The target, a DUF5335 family protein from Pseudonocardia, had this sequence: MSESGAKSAHDDWRRTLDQLTAEHLGDKVTIELVDPTLGHQHEAEQKPFAYANYDHKDDVVIVAVGQDSPDEPILRHMVWHPKEINVADDPSLPPAFRVVEPDGTTTLVTFFHQTVPA

The starting minibinder, 63 residues long, had this sequence: PIFPFINHLVSEKGKTKPRRTEIEIDPDLLEEMIREGAEVQFGRSRFRFELIDGELHAIYVRQ

Co-folded model of the target and the binder:
Amino acid sequence: MSESGAKSAHDDWRRTLDQLTAEHLGDKVTIELVDPTLGHQHEAEQKPFAYANYDHKDDVVIVAVGQDSPDEPILRHMVWHPKEINVADDPSLPPAFRVVEPDGTTTLVTFFHQTVPA
Amino acid sequence: PIFPFINHLVSEKGKTKPRRTEIEIDPDLLEEMIREGAEVQFGRSRFRFELIDGELHAIYVRQ
Repeated sequence: MSESGAKSAHDDWRRTLDQLTAEHLGDKVTIELVDPTLGHQHEAEQKPFAYANYDHKDDVVIVAVGQDSPDEPILRHMVWHPKEINVADDPSLPPAFRVVEPDGTTTLVTFFHQTVPA
Repeated sequence: PIFPFINHLVSEKGKTKPRRTEIEIDPDLLEEMIREGAEVQFGRSRFRFELIDGELHAIYVRQ
């Protein structure tokens, strides 16, 4: 498996996450953390999706979610030094992506489309 | 503005593994939340912010 050319691959990650952000405006999102030591945890359950981004300068994936009130703070979930970013593209499954860290910790982000705006 | 904090996630087995996280919030509101011990509800979790040794920490409230 080739790790070289990281800048070009990371530009693909940024474009992918920017595209996902545009596609899922107005959606709710669930963020699950599967940690080898801590086990499975929900970091966010059905919260307003704000954005996902890859910052190549800091080598971090940021998944930002709001609260149920738009005046409340946004939390930015940080995944540092990602090893892989995989986007689910099976139309029979909910839209999702995952970010894998070098130690195997996995952040799973699942989108839930709102059929009627609130 | 964006403020970094140490997120003390607690596993089902009671172990803590700190992770770096950020909050996008008005600075005056953040100071008020720290001073008043205001809780943030996020998913199934509630936490409050504390300043410990000059660092912002999320301290989880047990249910």

The site centered on a target strand running from Ile74 to Trp80, with which the binder's second strand paired. Target Pro73 and Leu75 offered nonpolar surface, while Asp35, Glu45, Glu101 and Asp103 offered negative charges. All structures here were computed, and each effect rests on a model's assessment of the interface rather than on a measurement. Each step mutated the parent sequence, meaning the best design so far.

The first step, N7Q+P18K, replaced two binder residues that had no steady contact with the target. Predicted binding improved, and the variant became the parent sequence. Binder Gln7 grazed target Glu43, Lys18 found no partner, and Arg19 lost its contacts with target Leu33 and Glu101. These changes did not explain the gain.

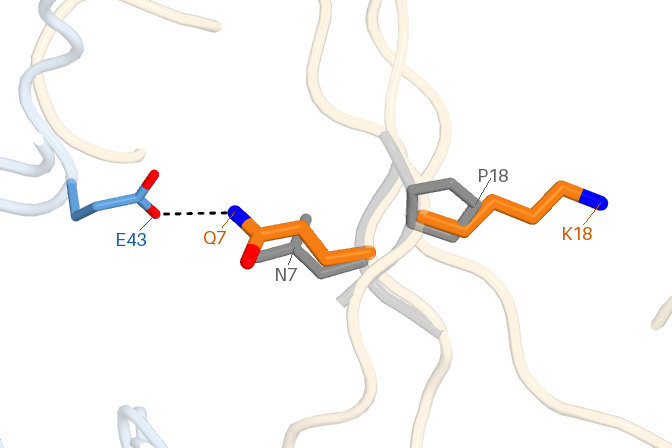
N7Q+P18K near target Glu43, with old side chains gray, new ones orange and target residues blue. Only one of the repeated predictions is pictured each time, with dashes for its possible hydrogen bonds; some don't hold up in repeat predictions, and the text doesn't count them.

T21Q replaced a threonine that hydrogen-bonded to the backbone of target Arg76. Carrying it, the design was predicted to be a stronger binder, and the mutation was kept. Gln21 bonded to the backbone of target Met78 instead, while binder Arg19 regained target Leu33 and binder Arg20 gained packing and a backbone hydrogen bond with target Trp80. The longer polar side chain probably helped seat this stretch of strand.

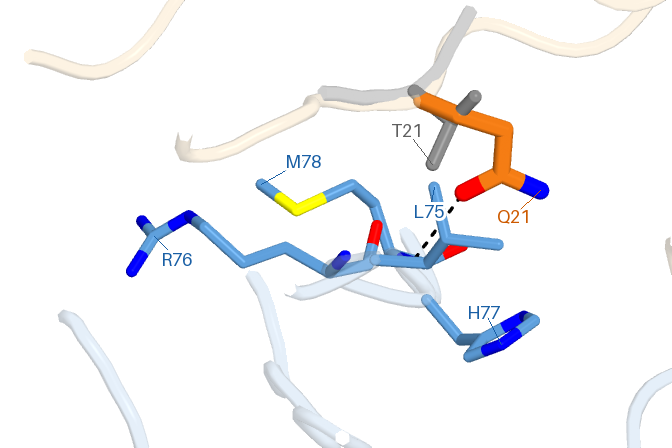
T21Q with target Leu75, Arg76, His77 and Met78.

Q21F exchanged that glutamine, bonded to target Met78, for an aromatic ring. In the model this rendered the binder less sticky, and it was dropped. Phe21 lay against target Glu43 and His77, but the hydrogen bonds to target Met78, Trp80 and Glu43 made by binder positions 21, 20 and 7 disappeared. Packing apparently could not replace them.

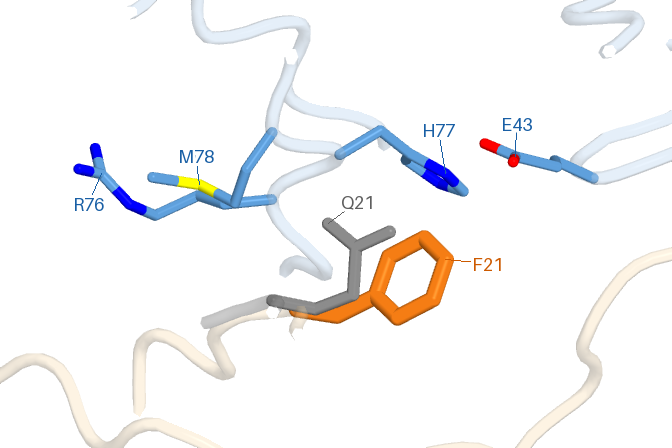
Q21F with target Glu43, Arg76, His77 and Met78.

K17N altered a lysine that formed a salt bridge with target Asp35 and rested on target Leu38. Computed binding went down, so the lysine stayed. Asn17 still touched the leucine and hydrogen-bonded to the aspartate, suggesting that a neutral amide suited this acidic patch less well than a positive charge.

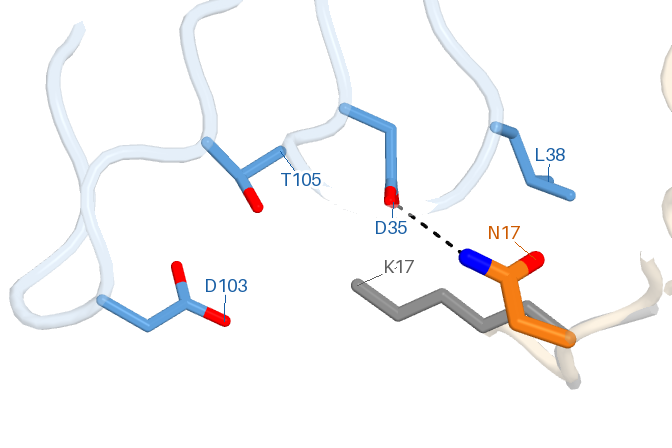
K17N with target Asp35, Leu38, Asp103 and Thr105.

The binder was next altered by E24V+R44Y. Its Glu24 had paired backbones with target Ile74, and its Arg44 had touched target His42 and formed a salt bridge with Glu45. The predicted grip loosened greatly, and the pair was discarded. In a shifted pose, Val24 kept the backbone pairing and met target Arg76, while Tyr44 hydrogen-bonded to target His42. The lost salt bridge may have mattered, but neither mutation was tested alone.

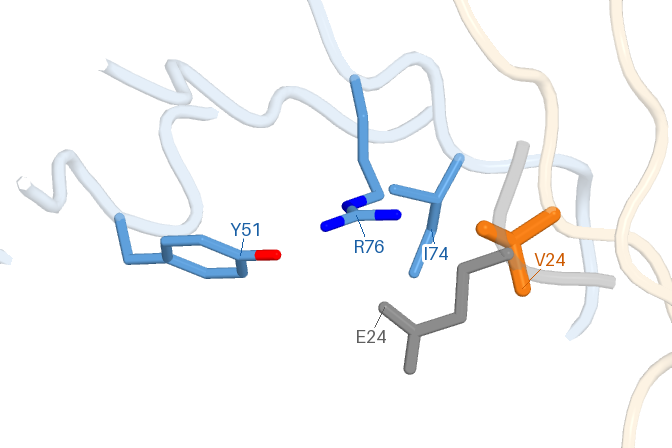
E24V with target Tyr51, Ile74 and Arg76.

G43V added a side chain to a binder loop glycine whose backbone bonded to that of target Glu43. Predicted binding worsened sharply, and the glycine was retained. The model could no longer place the binder reliably. A branched residue may have crowded the loop or disfavored a conformation that glycine adopts easily.

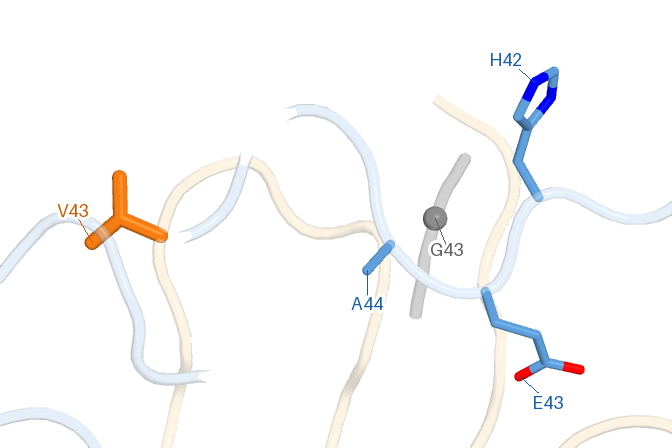
G43V laid onto the parent's pose, with target His42, Glu43 and Ala44.

R20W+E22D changed binder Arg20, which contacted target Trp80, and binder Glu22, which held target Arg76 by backbone pairing and a salt bridge while touching Met78. The variant was expected to be a far weaker binder and was set aside. No dependable pose emerged. The shorter aspartate might have reached the arginine poorly, or the new tryptophan might have been too bulky.

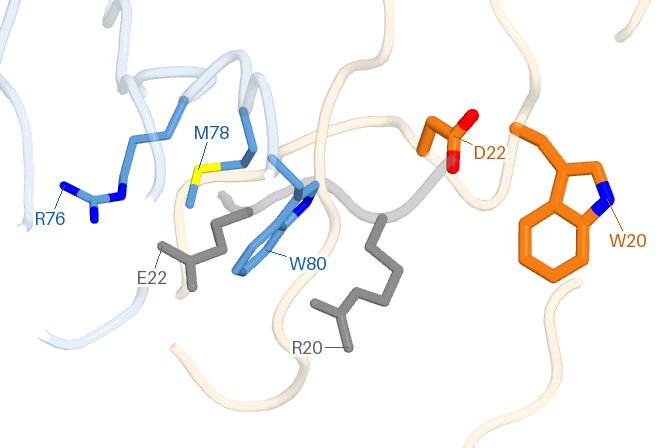
R20W+E22D laid onto the parent's pose, with target Arg76, Met78 and Trp80.

I23F+E24I replaced an isoleucine resting on target Pro73 and Leu75 and the glutamate paired with target Ile74. Together they made the modelled binder much less sticky, and neither was kept. Its placement became uncertain, so crowding of the paired strands by the larger ring remained only one possible cause.

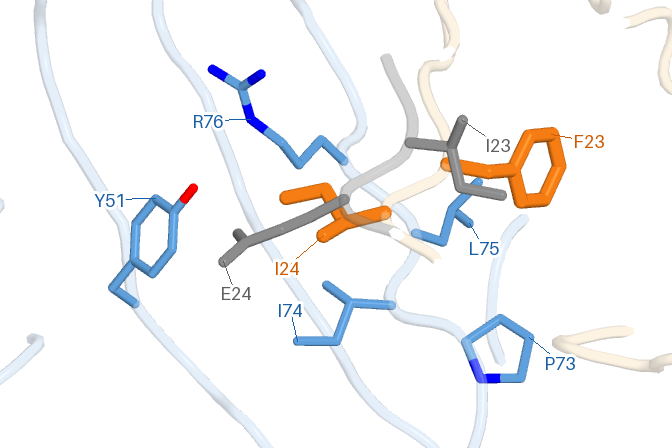
I23F+E24I with target Tyr51 and Pro73 through Arg76.

Q21S shortened the side chain that reached the backbone of target Met78. Predicted binding went down, leaving the parent sequence unchanged. Ser21 only brushed target Arg76, His77 and Met78, and binder Gln7 and Arg20 lost their hydrogen bonds to the target. Polarity without length was apparently insufficient.

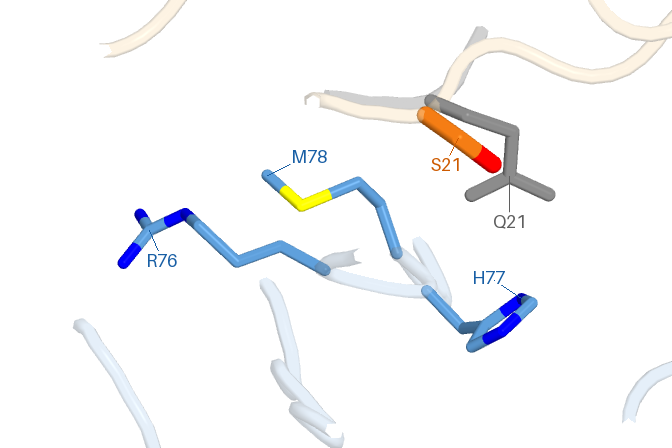
Q21S with target Arg76, His77 and Met78.

Q21W+G43R altered the glutamine bonded to target Met78 and the glycine bonded to target Glu43. The computed grip was much looser, and the variant was rejected. Trp21 leaned on target Glu43 and His77, while Arg43 formed a salt bridge with that glutamate and bonded to the backbone of target His42. Both original hydrogen bonds were gone, and the new contacts seemingly did not compensate.

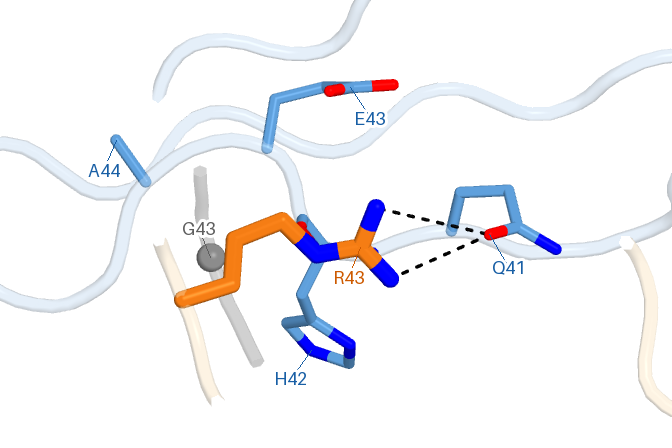
G43R with target Gln41, His42, Glu43 and Ala44.

I2D put a charge in the binder's first strand, where isoleucine had lain against target Arg76. Predicted binding worsened greatly, so Ile2 stayed. The model found no convincing arrangement for the complex. Although aspartate can pair with arginine, this position probably needed nonpolar bulk, either for that contact or for the binder's own fold.

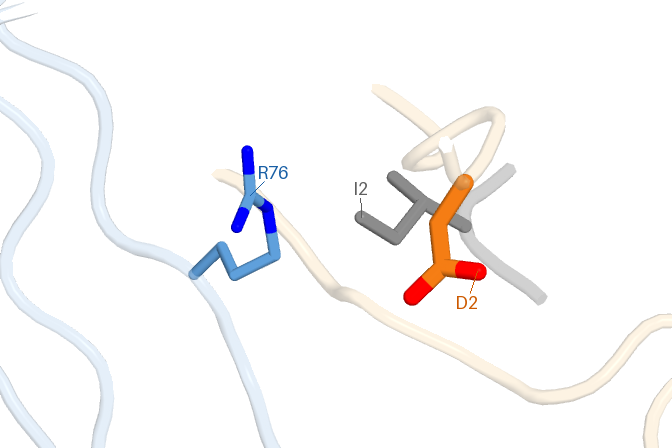
I2D laid onto the parent's pose, with target Arg76.

E22I+F42Y replaced the glutamate bridged to target Arg76 and a third-strand phenylalanine that touched target Leu75. Carrying both, the design was predicted to bind far more weakly and was abandoned. Ile22 kept the backbone pairing without the salt bridge. Tyr42 added contact with target Lys47, but neighboring binder Gly43 lost its backbone bond. Either loss could have contributed.

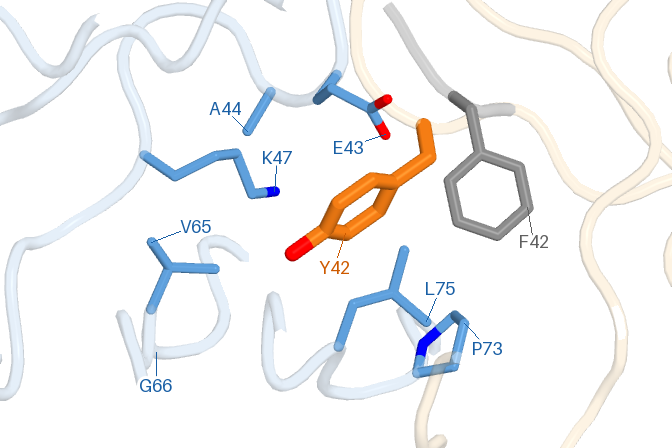
F42Y, with the parent laid onto the new pose, among target residues including Glu43, Lys47 and Leu75.

Q7S+Q21L removed two glutamines, hydrogen-bonded to target Glu43 and Met78 respectively. This rendered the binder less sticky in the prediction, and both glutamines were retained. Ser7 made no lasting contact, and Leu21 settled against target Leu75 and His77. As with Q21F, packing may have been a poor trade for hydrogen bonding, though Q7S could have shared the blame.

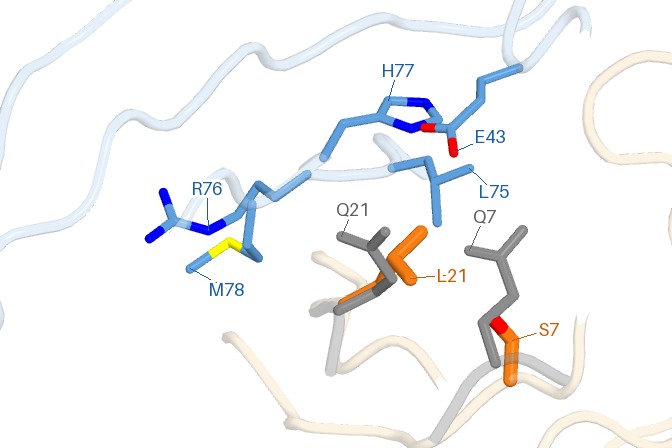
Q7S+Q21L with target Glu43 and Leu75 through Met78.

I23L swapped the isoleucine lying on target Pro73 and Leu75 for its isomer. Predicted binding went up, and the mutation entered the parent sequence. Leu23 kept only the proline contact, so the contacts did not account for the gain. Moving the branch point away from the backbone may have eased the fit.

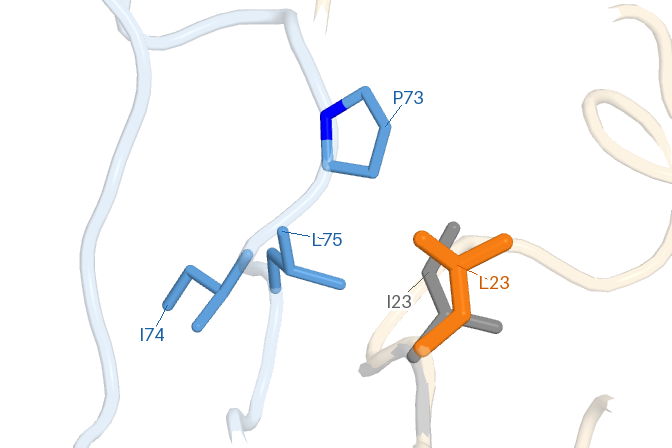
I23L with target Pro73, Ile74 and Leu75.

L9Y+Q21N altered a first-strand leucine touching target Leu38 and the glutamine bonded to target Met78. The modelled grip loosened severely, and the pair was not adopted. No trustworthy pose was available to inspect. Asparagine may have been too short to preserve the bond, or tyrosine too large for its place.

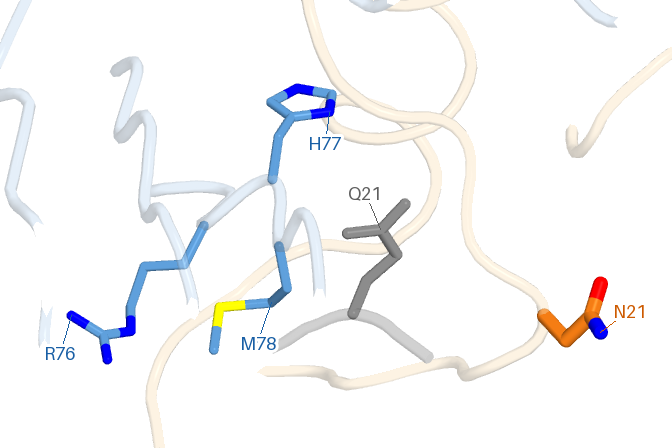
Q21N laid onto the parent's pose, with target Arg76, His77 and Met78.

K15Q+G43P replaced a lysine resting on target Thr37 and the glycine paired with target Glu43. Computed binding worsened greatly, and the parent sequence stood. Gln15 preserved the threonine contact. Pro43 touched target His42, Ala44 and Glu45, but the backbone bond vanished, as did the packing of binder Arg44. Proline, rigid and lacking an amide hydrogen, was a plausible cause, although it was not tested alone.

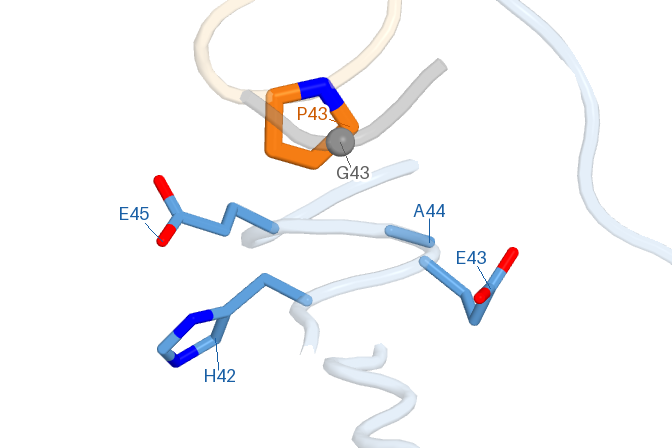
G43P with target His42, Glu43, Ala44 and Glu45.

L9V+F47Y changed the leucine on target Leu38 and a fourth-strand phenylalanine with no steady target contact. The variant was predicted to be a stronger binder, and both mutations were kept. Val9 touched target Leu38 and Gln41, while Tyr47 stayed out of the interface. Binder Gln21 gained a hydrogen bond to target His77, and binder Arg44 lost its packing against target Glu45. Valine's preference for strands may have helped, but an indirect effect of the tyrosine could not be excluded.

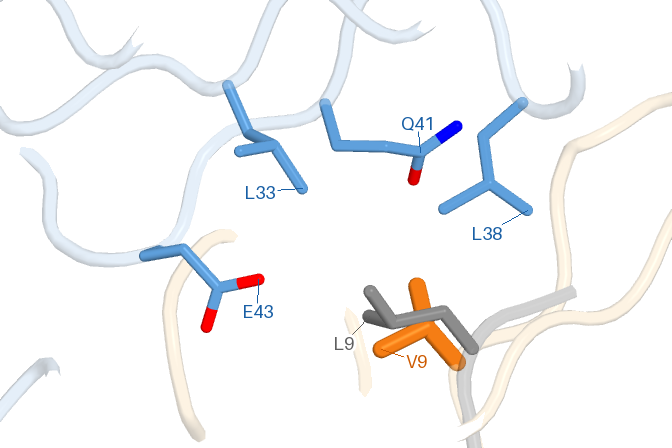
L9V with target Leu33, Leu38, Gln41 and Glu43.

The best design carried N7Q+L9V+P18K+T21Q+I23L+F47Y and was predicted to bind far better than the start, with a confidently modelled interface. Its sequence was: PIFPFIQHVVSEKGKTKKRRQELEIDPDLLEEMIREGAEVQFGRSRYRFELIDGELHAIYVRQ

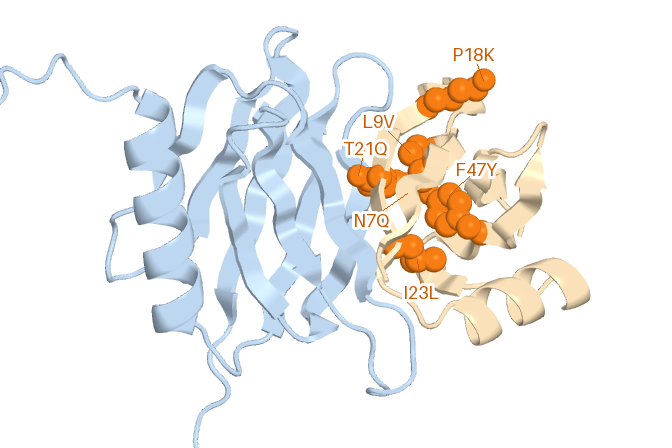
The final complex, with the target pale blue, the binder pale orange and side chains that differ from the start as orange spheres.

Against this target, the predictions favored a binder strand paired with target Ile74 and Arg76 through positions 24 and 22, with glutamate retained at both. Position 21 did best with glutamine, long and polar enough to bond to the backbone of target Met78, and position 23 with leucine against target Pro73. Around that strand, they favored a nonpolar residue at 2, a positive charge at 17 facing target Asp35, and glycine at 43 for backbone pairing with target Glu43. Support for binder Gln7, Val9, Arg20, Phe42 and Arg44, as for the two glutamates, came only from contacts and combined mutations. The predictions argued against short or hydrophobic residues at 21, an acid at 2, a side chain at 43, and giving up salt bridges.